Interviewer: The target is a LytTr DNA-binding domain-containing protein from Chitinophaga. Its site spans strands and loops that mix hydrophobic and charged side chains, and the design facing it is a helical minibinder of 66 residues.

The target sequence is: MEQPFLILAKDTTREMIERESIVYVTVLDKYIQIKLTDSRTLRVRTSLRQFEKHLPSELFLRIHKRYIVCIRHIKFVDMDVTMKTGDVLPISKEFKDAFLSHFCIF

The starting binder is: MQNLNPEELEELLREVIALAREGIRDGDEEFLEFLVRRMRRLAEHYGTARAYYYYRELIRLIEAAQ

The two are predicted to dock like this:
Amino acid sequence: MEQPFLILAKDTTREMIERESIVYVTVLDKYIQIKLTDSRTLRVRTSLRQFEKHLPSELFLRIHKRYIVCIRHIKFVDMDVTMKTGDVLPISKEFKDAFLSHFCIF
Amino acid sequence: MQNLNPEELEELLREVIALAREGIRDGDEEFLEFLVRRMRRLAEHYGTARAYYYYRELIRLIEAAQ
């Protein structure tokens, strides 16, 4: 059993965050931004690489140097990745083949 | 596309600009192309003068860096 996250969500309150509630993670400046299924965004001062170590690789895929997505929350994929939340995220050339290899494509 | 309230939309538009400055710094043309597509779609979806202002600002930033 993986240890659940406790993430500072409001002032001094840390909230229990289930990995399945994470839609995608991105980085801007020195903060990662964790987009949740309930539309909230949590901000944590860490790197995408460090946070990625805590994400199950069967559910979370790197699609760009700035973006990690949860497979279960993907709506469709074309030139970009569209999440079920409506968020549109880039796939870079570096990550595209590895990303696509996780799907049965017809 | 999610329907953001005006404050949420403003925050998103500003974040796209911030990402663009990082993409310019890194010389990441592929990422900048994505941001232009994203901002154009946002401007078309919301149709506000504010959203089109940010779209034009994004284009100006990229052109100035060229």

What evidence do we have?

Designer: The structures and outcomes are all computed, not measured, and come from scoring the interfaces of predicted complexes. Each mutant is built on the best design so far and compared with it.

Interviewer: What comes of swapping Leu19 to Gln and Glu22 to Lys, in the binder's first helix?

Designer: Predicted affinity falls sharply. At the start, Leu19 rests against target Leu28, while Glu22 forms a salt bridge with target Arg66 and a hydrogen bond to the backbone of target Asp29. The mutant has no reliable placement. Lost hydrophobic packing and reversed charge could both matter, but their effects cannot be separated.

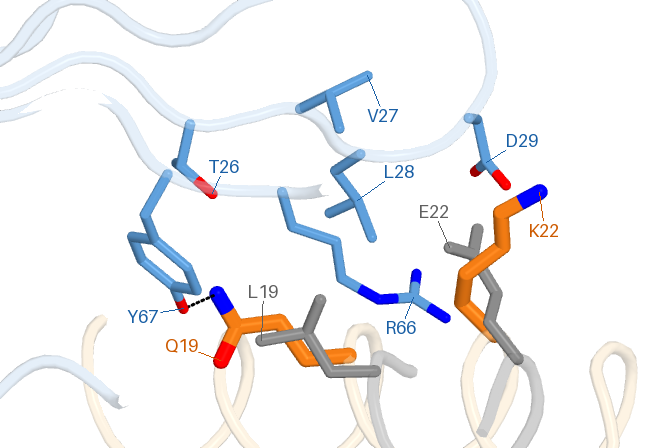
Leu19 to Gln and Glu22 to Lys, with old side chains gray, new ones orange, and target residues including Leu28, Asp29 and Arg66 blue. Throughout, dashed lines are the polar contacts of just the one model drawn; the discussion ignores those that don't recur across predictions.

Interviewer: And Glu30 to Met, in the second helix?

Designer: That brings a large predicted loss. Glu30 lies against target Ser92 and hydrogen-bonds to the backbone of target Lys93. Methionine touches Lys93 without that bond, which suggests that packing alone is a poor substitute.

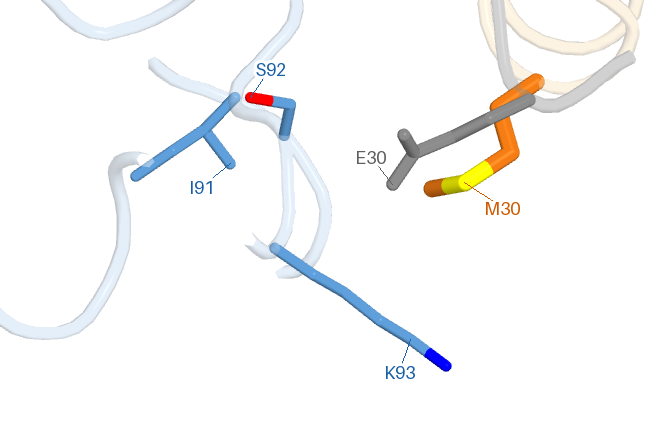
Glu30 to Met beside target Ile91, Ser92 and Lys93.

Interviewer: What about Gln2 to Leu, in the binder's opening loop?

Designer: Predicted affinity rises, and the swap is carried forward. Glutamine hydrogen-bonds to the backbone of target Thr85, whereas leucine settles against target Gly86 and Asp87. Covering that surface may be worth more than a polar bond for which water competes.

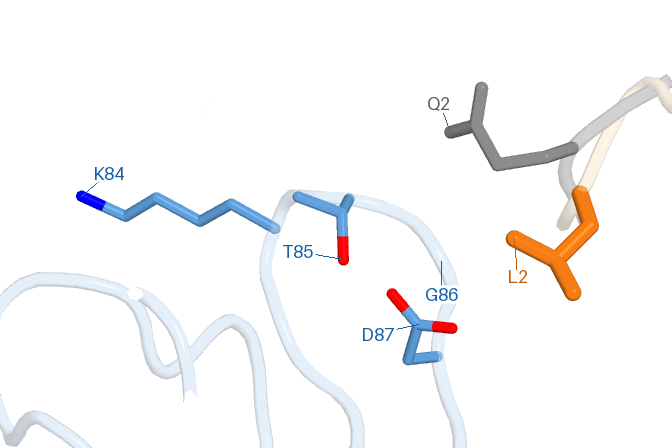
Gln2 to Leu near target Thr85, Gly86 and Asp87.

Interviewer: How does Glu30 to Leu fare?

Designer: It is expected to reduce affinity greatly, and its position on the target is uncertain. Leucine's side chain cannot hydrogen-bond to the backbone of target Lys93, so it probably shares methionine's problem.

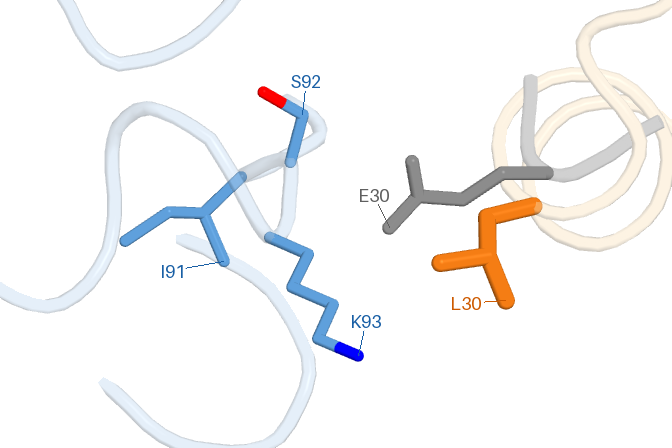
Glu30 to Leu with target Ile91, Ser92 and Lys93.

Interviewer: And Glu30 to Asn?

Designer: The mutant is far inferior by the score. Asparagine makes no consistent contact with the target, and binder Leu2 also loses target Asp87. Polarity alone seems insufficient: reaching and holding the target's Lys93 backbone may take glutamate's length, its charge, or both.

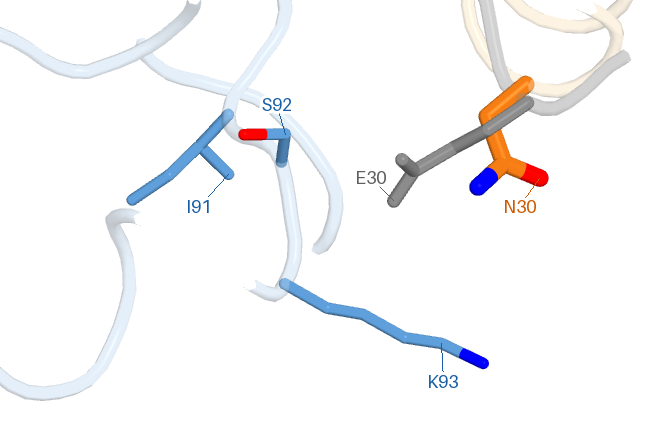
Glu30 to Asn alongside target Ile91, Ser92 and Lys93.

Interviewer: What does Asp28 to Gln do, in the loop between the binder's first two helices?

Designer: Predicted affinity drops steeply. Asp28 has a salt bridge with target Lys65, which glutamine trades for a hydrogen bond to target Arg66. Binder Asp26 loses its own bridge to Lys65, and Leu2 slips off target Asp87. A neutral amide appears to suit this basic patch less well than an acid.

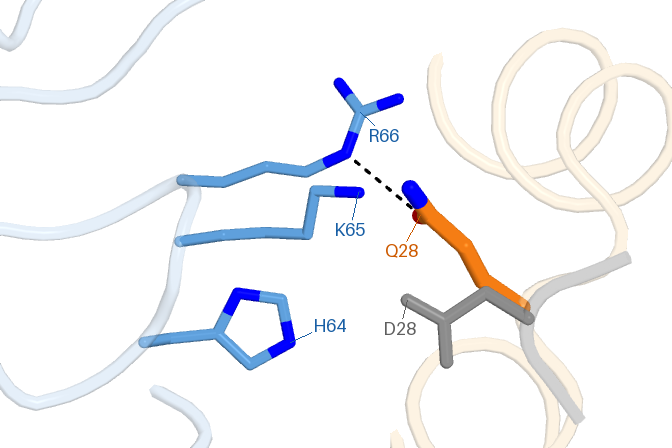
Asp28 to Gln near target His64, Lys65 and Arg66.

Interviewer: Suppose we swap Asp26 to Glu in the first helix and His45 to Asn in the second?

Designer: Predicted affinity is about level, so neither is kept. The longer acid preserves the salt bridges to target Lys65 and Arg66, and neither residue at position 45 engages the target consistently.

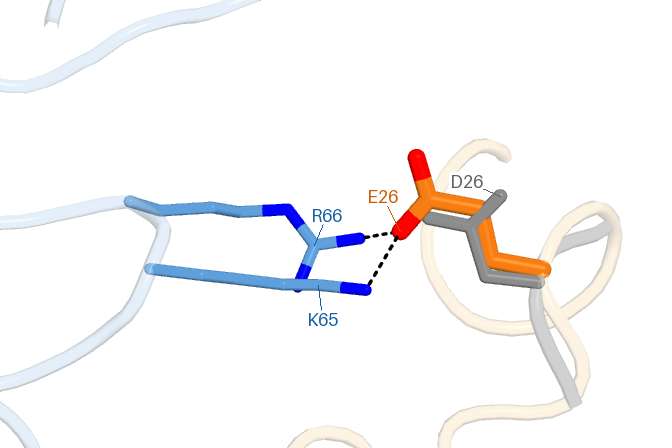
Asp26 to Glu beside target Lys65 and Arg66.

Interviewer: What about Asp28 to His?

Designer: The predicted loss is large, with no dependable binding arrangement. Histidine cannot offer target Lys65 a negative charge, so this fits the same explanation as glutamine.

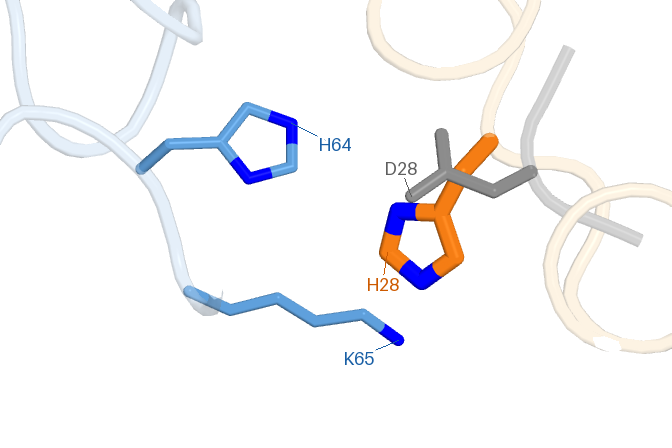
Asp28 to His with target His64 and Lys65.

Interviewer: And Met1 to Leu, at the binder's tip, with Glu22 to Trp?

Designer: Together they are expected to reduce affinity substantially. Either residue at position 1 only grazes target Gly86. Tryptophan leans on target Arg66, giving up glutamate's salt bridge there and its contacts with target Leu28 and Asp29. Elsewhere, binder Leu2, Glu11 and Leu19 lose target Asp87, Arg43 and Leu28, respectively. The bulky ring may disturb the fit, though neither swap is tested alone.

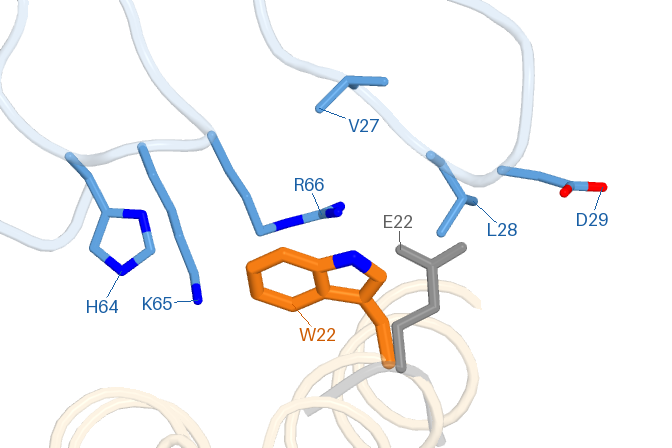
Glu22 to Trp near target Leu28, Asp29 and Arg66.

Interviewer: How does Asp26 to Glu do by itself?

Designer: It is essentially tied by the score, and aspartate stays. Both acids pair with target Lys65 and Arg66, whose flexible side chains probably accommodate the extra length.

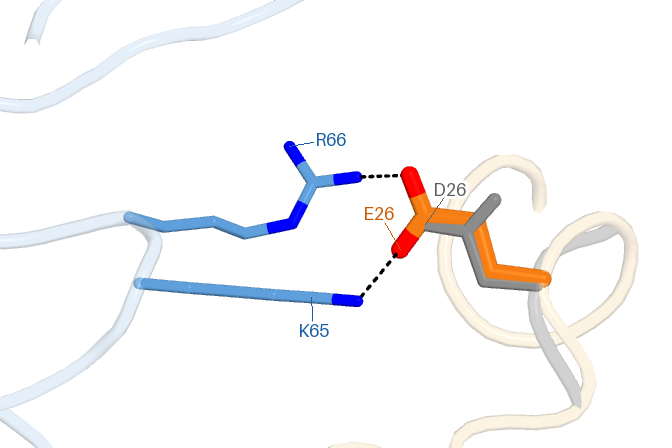
Asp26 to Glu with target Lys65 and Arg66.

Interviewer: What happens with Phe34 to Leu, in the second helix?

Designer: Predicted affinity falls a long way. Phenylalanine sits against target Asp80, Val88, Leu89 and Pro90, while the mutant cannot be placed with confidence. Leucine is hydrophobic too, so the ring's size and flat face are likely what this surface favors.

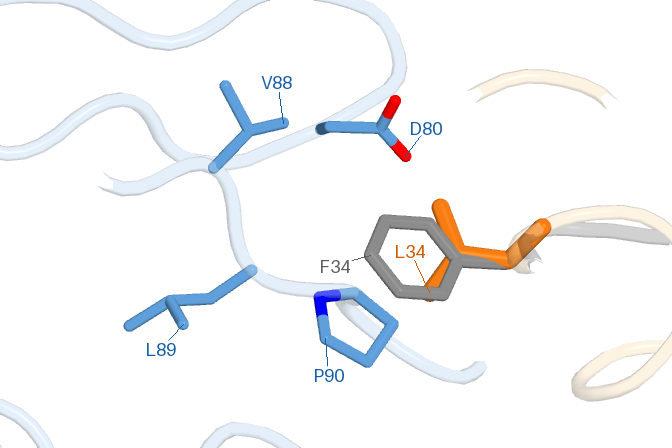
Phe34 to Leu, overlaid on the earlier design's pose, with target Asp80, Val88, Leu89 and Pro90.

Interviewer: And Glu30 to Leu with a swap next door, Phe31 to Ile?

Designer: That pair is much inferior by the score and yields no trustworthy pose. Phe31 ordinarily nestles among target His64, Arg66, Tyr67 and Pro90. Isoleucine may fill that space poorly, but Leu30 already causes a large predicted loss alone, so isoleucine's share is unknown.

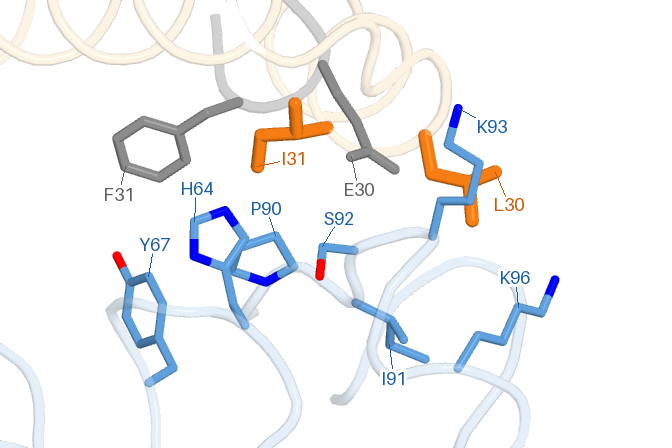
Glu30 to Leu and Phe31 to Ile near target His64, Tyr67, Pro90, Ser92 and Lys93.

Interviewer: What about Leu2 back to Gln, together with Leu19 to Trp?

Designer: This is a predicted gain, and both swaps enter the best design so far. Where Leu19 touches only target Leu28, tryptophan spreads over target Thr26, Leu28 and Gln33 and hydrogen-bonds to the Val27 backbone. Gln2 gives up leucine's packing and bonds to target Ser39. Binder Glu15 also picks up target Leu28, Gln33 and Arg43, while binder Glu22, Asp28 and Phe31 lose target Leu28, Lys65 and Tyr67, respectively. A broad ring with an NH donor plausibly suits these strands, but the credit belongs to the pair.

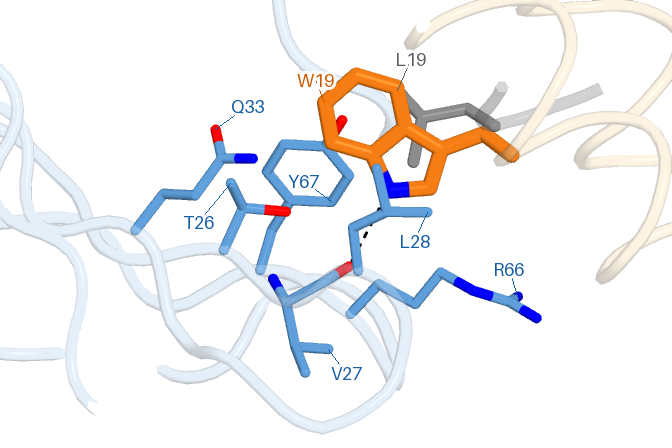
Leu19 to Trp beside target Thr26, Val27, Leu28 and Gln33.

Interviewer: How does Phe34 to Tyr compare?

Designer: It is expected to enhance affinity, and it is kept. The ring still lies on target Leu89 and Pro90, and packing against target Asp80 and Val88 gives way to a hydrogen bond with the Val88 backbone. Tyrosine seems to retain the aromatic face that leucine lacks while adding a useful hydroxyl.

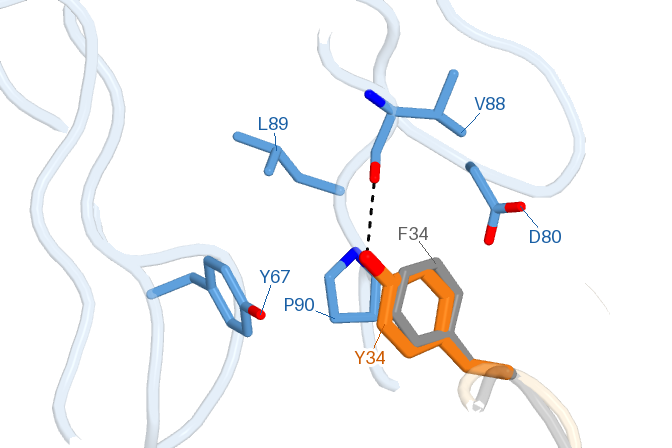
Phe34 to Tyr with target Asp80, Val88, Leu89 and Pro90.

Interviewer: And Phe31 to Trp?

Designer: Predicted affinity falls heavily. Yet tryptophan keeps phenylalanine's contacts with target His64, Arg66 and Pro90 and adds Tyr67, while binder Asp28 regains target Lys65. The contacts do not explain this result.

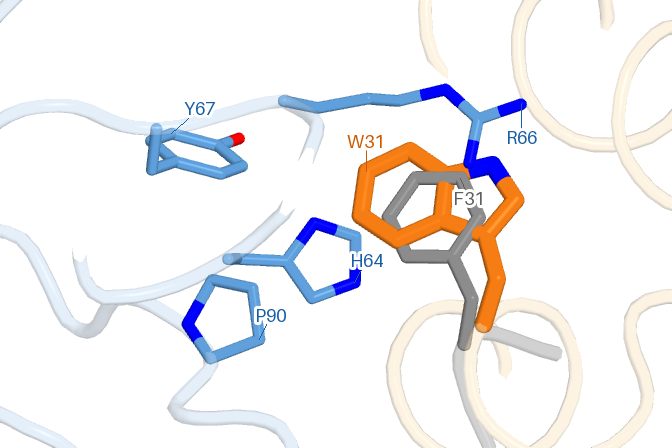
Phe31 to Trp among target His64, Arg66, Tyr67 and Pro90.

Interviewer: What follows from Glu22 to His with Phe31 to Ala?

Designer: A large predicted loss follows, and the docking is unresolved. Histidine removes the acid that pairs with target Arg66, and alanine removes the ring lying against that same arginine. Either or both could be responsible.

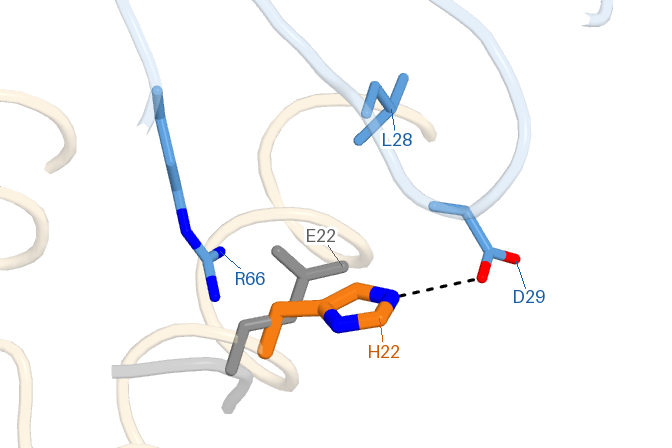
Glu22 to His near target Leu28, Asp29 and Arg66.

Interviewer: Which design is best overall?

Designer: It is the one carrying Trp19 and Tyr34, with position 2 back at glutamine. It is far superior to the start by the score, and its interface is predicted with confidence.

Its sequence is: MQNLNPEELEELLREVIAWAREGIRDGDEEFLEYLVRRMRRLAEHYGTARAYYYYRELIRLIEAAQ

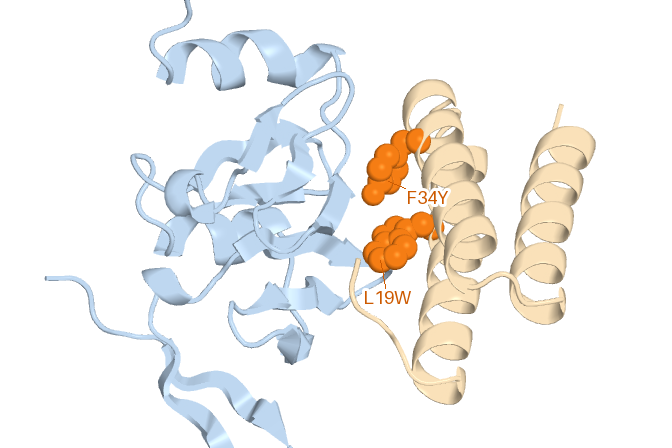
The whole final complex, with the target pale blue, the binder pale orange, and side chains that differ from the start as orange spheres.

Interviewer: So what does this target want from a binder?

Designer: The predictions favor aromatic rings that both pack and reach the target's backbone: Trp19 over target Leu28, bonding to Val27, and Tyr34 over target Leu89 and Pro90, bonding to Val88. At binder position 31 they favor phenylalanine, against target His64, Arg66 and Pro90.

They also favor acids at binder positions 22, 26 and 28, facing target Lys65 and Arg66, although the evidence for 22 comes only from paired swaps. Either acid serves at 26, while position 30 prefers glutamate for the target's Lys93 backbone. They argue against hydrophobic residues or asparagine at 30, losing the charge at 28, shrinking 34 to leucine, and enlarging 31 to tryptophan, even though that ring touches more of the target.